Researcher: The target is Morn repeat protein: MLNDVLTKEYIIQNGLEFEECLEYGGPYGLGIVECADDGKEKLFTGLAYDVYENGNIECYFYVENGVKQGEYVEFYMDGNIKRISNMNRSAVEGYCVEFFQNGMKKHESECIAGREMTFKKYDEQGNIVEQKLELTEFDILYAEKFSSGLKK

The starting minibinder is: GIEITVDPKKSIEESVKEMKKKVLASTESNDEILNKMGMFLKLLKKNAKNEKERKFVDFLLDKMLNLVQDGYTAKEIIDVLYAEAKKFN

A model of the two together, with the target as the first chain:
Amino acid sequence: MLNDVLTKEYIIQNGLEFEECLEYGGPYGLGIVECADDGKEKLFTGLAYDVYENGNIECYFYVENGVKQGEYVEFYMDGNIKRISNMNRSAVEGYCVEFFQNGMKKHESECIAGREMTFKKYDEQGNIVEQKLELTEFDILYAEKFSSGLKK
Amino acid sequence: GIEITVDPKKSIEESVKEMKKKVLASTESNDEILNKMGMFLKLLKKNAKNEKERKFVDFLLDKMLNLVQDGYTAKEIIDVLYAEAKKFN
Repeated sequence: MLNDVLTKEYIIQNGLEFEECLEYGGPYGLGIVECADDGKEKLFTGLAYDVYENGNIECYFYVENGVKQGEYVEFYMDGNIKRISNMNRSAVEGYCVEFFQNGMKKHESECIAGREMTFKKYDEQGNIVEQKLELTEFDILYAEKFSSGLKK
Repeated sequence: GIEITVDPKKSIEESVKEMKKKVLASTESNDEILNKMGMFLKLLKKNAKNEKERKFVDFLLDKMLNLVQDGYTAKEIIDVLYAEAKKFN
């Protein structure tokens, strides 16, 4: 997971900066589109990223046919990793981890269709300060409704 | 039909609640309402007051797109978005 995080150089070389190259468009204005020179919108497939004012990467994410799909990574302004998550059809799916600026885990969770099913929160010393390890009845019903047929 | 406005003095929750009232009362087609809901969320993002709000509106945009792909109607989606907005803070 951490070993697979893209470098700033790779992201800039292979991705498109959202503010310069991409926008919301397509059906209902919710898809991610690339504006072509002829003024027509095309649903984007590829690597997208945002930058901070200092030029460092704020986040990067993959897009398939205008929809966030796959790895989504956020950074602090200094370039340290802030959050790693996975998107399935624009909703967070699977393991999500957030870090303090010092690199220690701050929060980790398991998500189904954007809902945090379980989690652990930590302080900067690595102590658990809050957690949810068991699913509620609502969580189970939610998972049954939204996880059918989906692959990560 | 539905008028797309966001009062910058109102919270995200209040703005989504007002949009919900307009959506539920509308006689426009599902597609027309969905288009207006998309425009509403983009305007809400433009008016976000800080990074926390901006990220939350991004979450609402992602949520709406996810539900549209599963075939939910505008009236069903606005209920979900309002439920999420009530939890914000």

Modeller: All structures and binding effects here are computed, not measured.

Researcher: Will Gly38 to Ile with Lys55 to Arg let the binder engage the target more strongly?

Modeller: No, far less strongly, by prediction. Gly38, on helix 2, only grazes the target's Tyr28 and Leu30, while Lys55, on helix 3, forms a salt bridge with target Glu74. The mutant cannot be placed reliably, so its contacts are unknown. Isoleucine may crowd a spot where glycine fits, but neither replacement can be singled out.

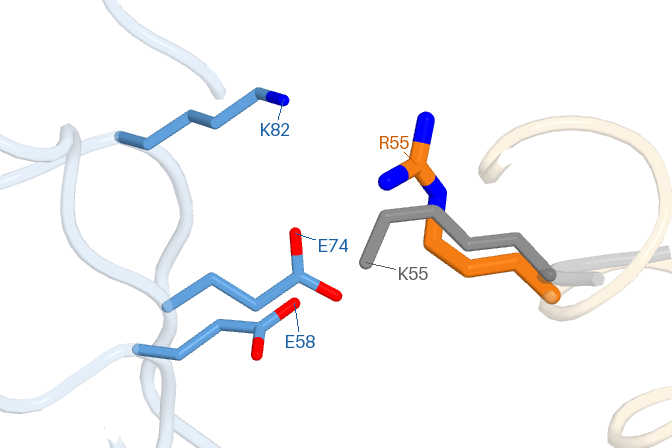
Lys55 to Arg, overlaid on the starting pose, with the old side chain gray, the new one orange and target Glu58, Glu74 and Lys82 blue. Only one of the repeated predictions is pictured each time, with dashes for its possible hydrogen bonds; the text follows the consensus of the predictions, so the two can differ.

Researcher: Judge the mutant with Asp31 to Met and Asn66 to Gln: does binding drop?

Modeller: Yes, predicted binding drops. On helix 2, Met31 still lies against target Tyr28 but lacks aspartate's hydrogen bond to it. On helix 3, the longer Gln66 keeps its contacts with target Ser90 and Ala91 but loses the hydrogen bond to the backbone of Arg89. Either loss could contribute.

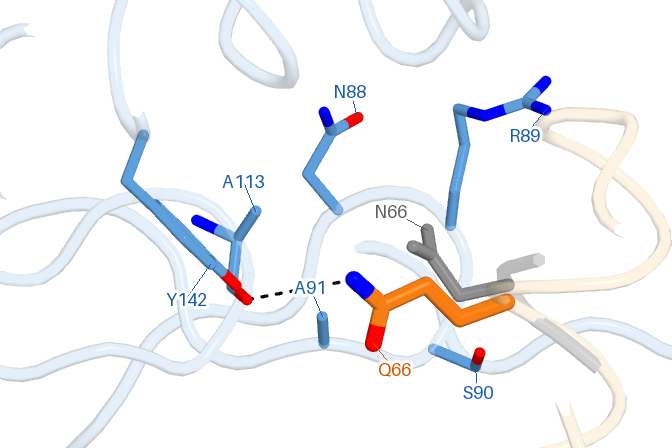
Asn66 to Gln, with target Arg89, Ser90 and Ala91.

Researcher: Should Leu65 to Ile with Tyr72 to Asn be considered a gain-of-binding mutant?

Modeller: No, it is predicted to lose binding. Ile65, on helix 3, meets the target's Leu30, Val67 and Ser90 as leucine did. In the following loop, Asn72 gives up the ring that rested on target Lys145 and Phe146. Hydrogen bonds to target Ser90 and Ala113 also disappear, so the missing ring, a shifted helix or both may be responsible.

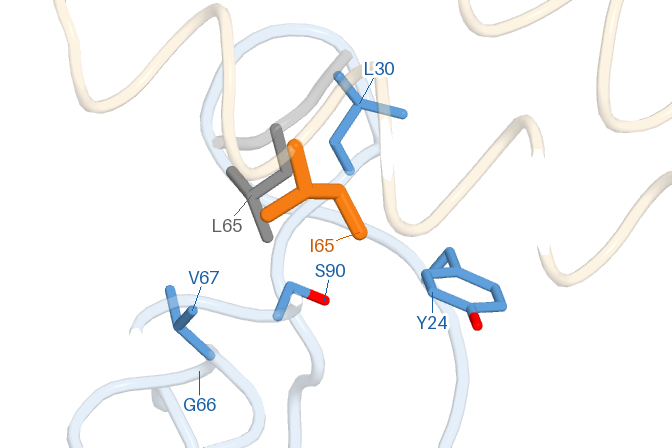
Leu65 to Ile, with target Leu30, Val67 and Ser90.

Researcher: Will Lys45 to Val make the binder hold more strongly?

Modeller: No, about as strongly in the prediction. This helix 2 lysine only brushes target Tyr24, and valine makes no lasting contact, so little seems to be at stake. The start remains the best design so far.

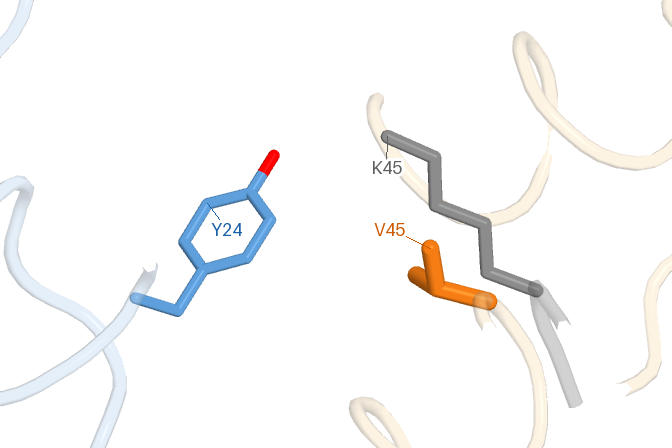
Lys45 to Val, with target Tyr24.

Researcher: Judge Gly38 to Trp: does binding drop?

Modeller: Yes, computed binding drops steeply. Where glycine hardly reached the target, tryptophan presses on its Tyr24, Gly25 and Tyr28 and hydrogen-bonds to the Gly25 backbone. However, binder Asp31 and Met64 lose their packing against target Tyr28 and Leu30, and binder Asp62 loses its backbone hydrogen bond to target Ser90. The bulky ring probably makes its contacts by displacing others.

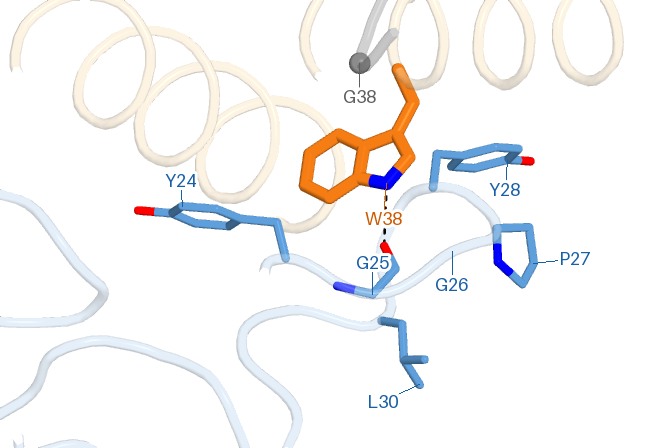
Gly38 to Trp, with target Tyr24, Gly25, Tyr28 and Leu30.

Researcher: Should Asp31 to Trp with Asp62 to His count as a gain in binding?

Modeller: No, the predicted loss is large. Asp31 hydrogen-bonded to target Tyr28, and Asp62, on helix 3, paired with target Lys68 and touched Ser90. A mostly neutral histidine would not keep that salt bridge, but with paired replacements and no dependable pose for the mutant, the cause stays uncertain.

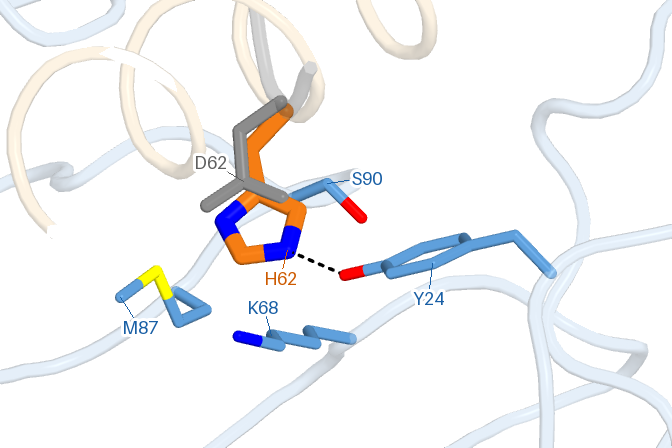
Asp62 to His, with target Tyr24, Lys68 and Ser90.

Researcher: Will Asn35 to Tyr let the binder engage more strongly?

Modeller: No, about as strongly, as modelled. Both side chains lean on target Tyr28 from helix 2, and the added ring finds no new partner.

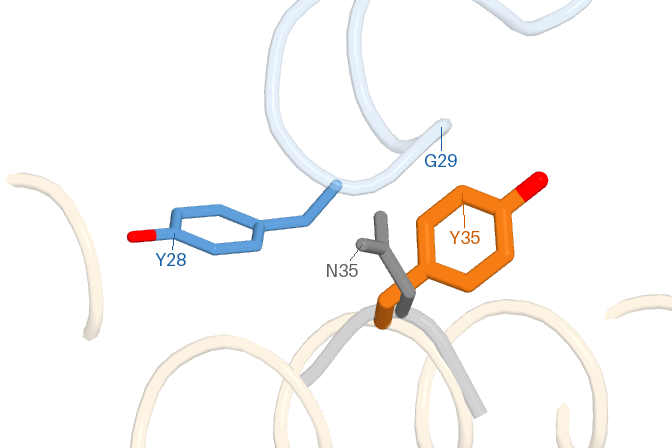
Asn35 to Tyr, with target Tyr28 and Gly29.

Researcher: Take Asp31 to Phe with Asn66 to Trp: does binding drop?

Modeller: Yes, it is predicted to fall sharply. Phe31 touches target Tyr28 without the former hydrogen bond. Trp66 spreads over the target's Arg89, Ala91, Ala113 and Phe146 but forfeits the hydrogen bonds to Arg89 and Ser90, and binder Gln69 comes away from target Val67. Added bulk apparently fails to make up for these losses, though each replacement's share is unknown.

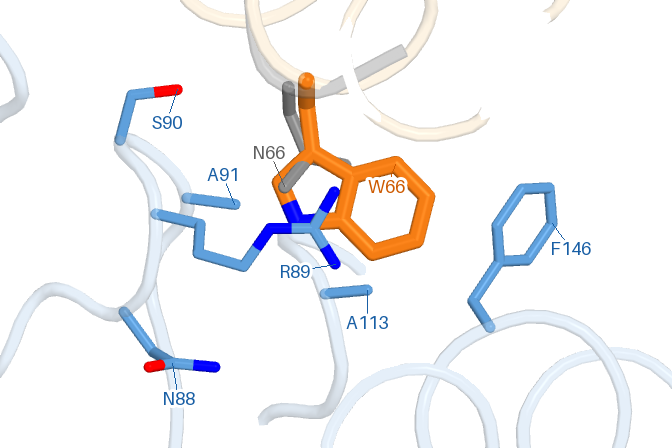
Asn66 to Trp, with target Arg89, Ala91, Ala113 and Phe146.

Researcher: Is Asn35 to Arg a gain-of-binding mutant?

Modeller: No, the predicted effect is neutral. Arginine only skims target Tyr28, where asparagine sat snugly, which suggests that this contact contributes little.

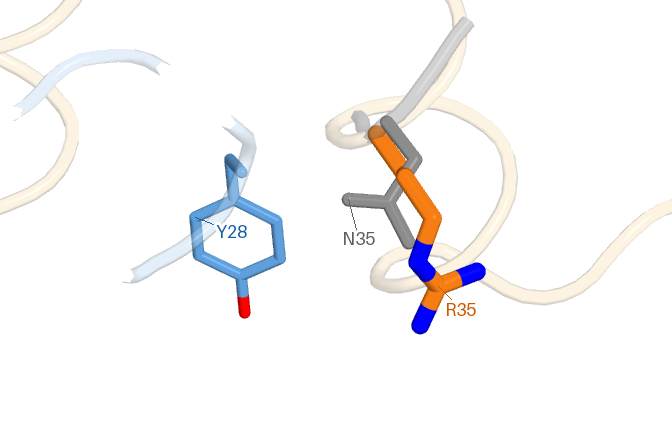
Asn35 to Arg, with target Tyr28.

Researcher: Will Asn66 to Tyr strengthen the binder's hold?

Modeller: No, the computed strength is about the same. Tyrosine covers the same target residues as tryptophan did, but keeps the backbone hydrogen bond to target Ser90 and exchanges asparagine's bond to the Arg89 backbone for another to that residue. The trade appears even, and Asn66 stays.

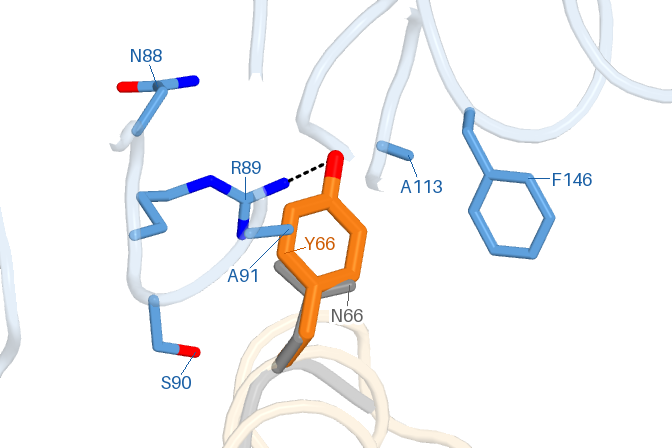
Asn66 to Tyr, with target Arg89, Ser90, Ala91 and Phe146.

Researcher: Judge Asp31 to Lys: does binding drop?

Modeller: No, predicted binding holds steady. Lysine still rests on target Tyr28, despite the reversed charge and lost hydrogen bond. That bond therefore looks dispensable, and its loss alone is unlikely to explain the earlier double mutants involving Asp31.

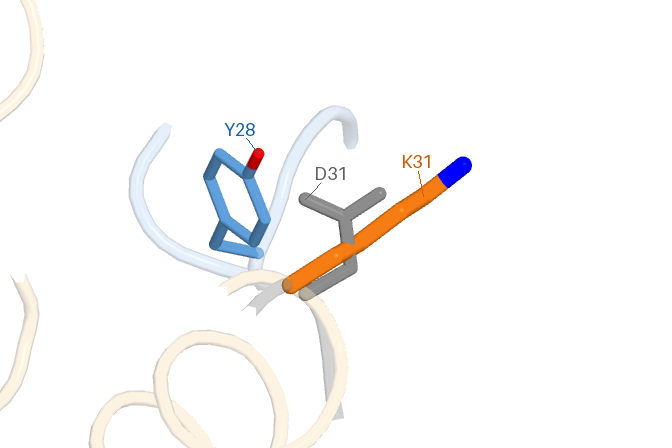
Asp31 to Lys, with target Tyr28.

Researcher: Should Lys42 to Thr be considered a gain in binding?

Modeller: No, it is modelled as neutral. Lysine reaches from helix 2 to target Tyr24, whereas the shorter threonine just grazes Gly29, so that reach seems unnecessary. The start is still the best design so far.

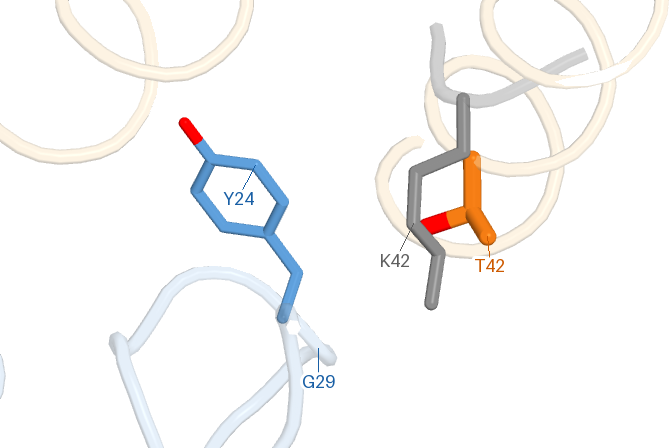
Lys42 to Thr, with target Tyr24 and Gly29.

Researcher: Will Gln69 to Leu with Asp70 to Asn let the binder engage more strongly?

Modeller: Yes, more strongly, by prediction. Both sit late in helix 3. Gln69 touched target Val67 and hydrogen-bonded to the Arg89 backbone, while leucine nestles against both residues. Asn70 trades a salt bridge with target Arg89 for contact with Phe146. Better packing may outweigh the lost polar bonds, including those from binder Lys63 to target Ala113 and Tyr142. A possible repulsion between binder Lys87 and target Arg115 also disappears. The credit belongs to the pair, and both carry forward in the best design so far.

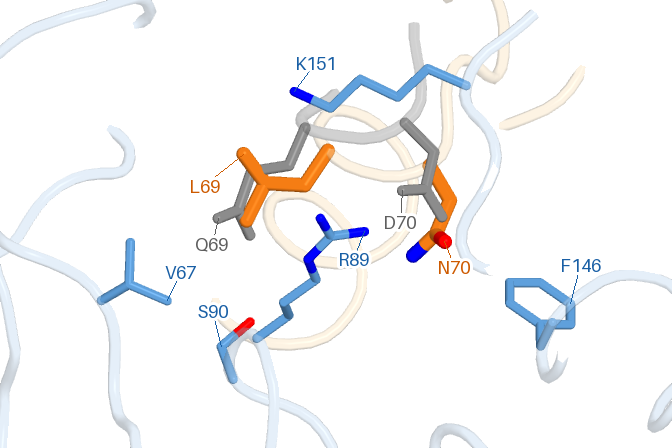
Gln69 to Leu and Asp70 to Asn, with target Val67, Arg89 and Phe146.

Researcher: On that design, judge Asn35 to Lys with Leu69 to Gln: does binding drop?

Modeller: Yes, predicted binding drops a long way. Lys35 still contacts target Tyr28, and Gln69 still contacts target Val67 and Arg89. Binder Asn70 leaves target Phe146 for a hydrogen bond to Arg89, but the contacts hardly explain so large a fall. The earlier tolerance at position 35 points toward the loss of nonpolar leucine, without proving it. Asn35 and Leu69 stay.

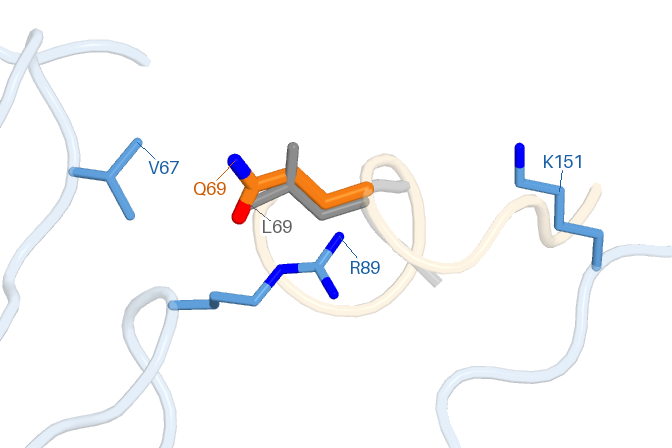
Leu69 to Gln, with target Val67, Arg89 and Lys151.

Researcher: Does Glu51 to Asp qualify as a gain-of-binding mutant?

Modeller: No, computed binding is about level. Shortening this helix 3 side chain withdraws a negative charge from near target Glu58, but binder Lys55 and Leu67 lose their packing against target Glu58 and Phe146. These effects may cancel or simply be small. Glu51 is kept.

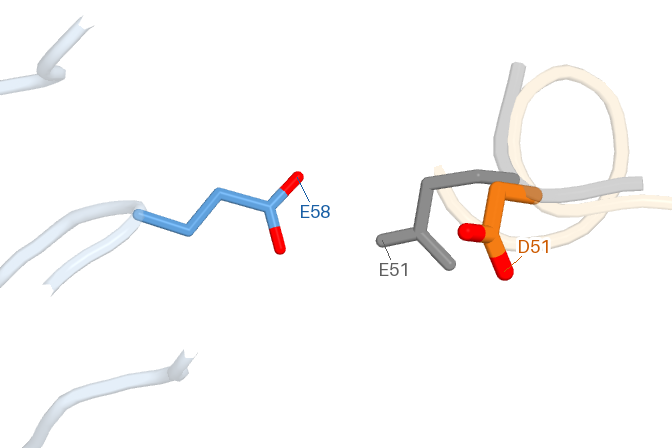
Glu51 to Asp, with target Glu58.

Researcher: Will Leu61 to Phe let the binder engage more strongly?

Modeller: Yes, it is expected to bind more strongly. From the middle of helix 3, leucine contacted target Tyr24, while phenylalanine reaches both Tyr24 and Leu30. The larger ring probably covers this hydrophobic patch more fully, even though binder Asp58 now sits near the like-charged target Glu19. Phe61 joins the best design so far.

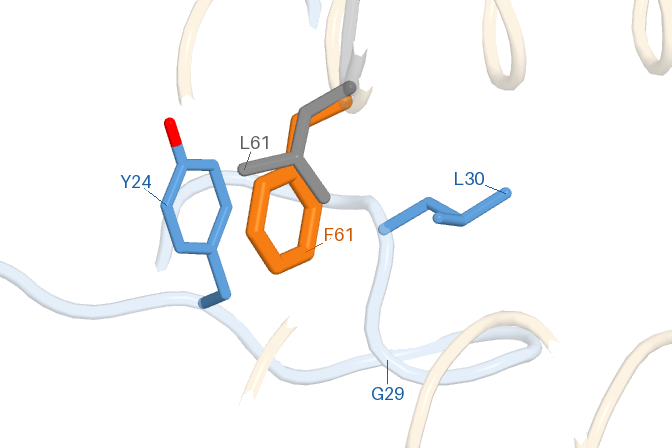
Leu61 to Phe, with target Tyr24, Gly29 and Leu30.

Researcher: Which design is best overall?

Modeller: The one combining Leu61 to Phe, Gln69 to Leu and Asp70 to Asn. It is predicted to bind far better than the start, with a confidently modelled interface.

Its sequence is: GIEITVDPKKSIEESVKEMKKKVLASTESNDEILNKMGMFLKLLKKNAKNEKERKFVDFLFDKMLNLVLNGYTAKEIIDVLYAEAKKFN

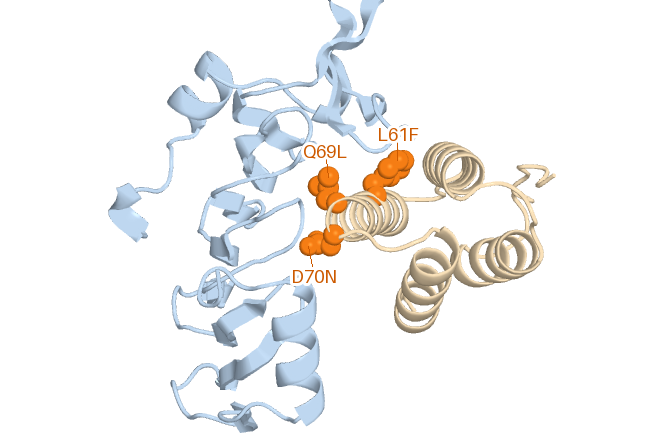
The final complex, with the target pale blue, the binder pale orange and its Phe61, Leu69 and Asn70 side chains as orange spheres.

Researcher: What does this target want from a binder?

Modeller: The predictions favor an interface carried mainly by helix 3, with nonpolar side chains along it. An aromatic ring at 61 spans target Tyr24 and Leu30, while binder Met64, Leu65 and Val68 cover the target's Tyr28, Leu30 and Val67. Leucine at 69 and neutral asparagine at 70, favored as a pair, meet target Val67, Arg89 and Phe146. Binder Leu67 and Tyr72 also lie against that Phe146.

Polar contacts appear to hold the helix in place. Binder Asp62 pairs with target Lys68, and position 66 accepts asparagine or tyrosine, both of which keep hydrogen bonds to target Arg89 and Ser90. Binder positions 35, 42, 45 and 51 tolerate the single replacements tried, as 31 tolerates lysine, with no predicted gain.

The predictions argue against bulk at 38, where glycine seems to let helix 2 sit close. With less certainty, since these come only in pairs, they also disfavor histidine at 62, isoleucine at 65, glutamine or tryptophan at 66, a return to glutamine at 69 and removal of the ring at 72.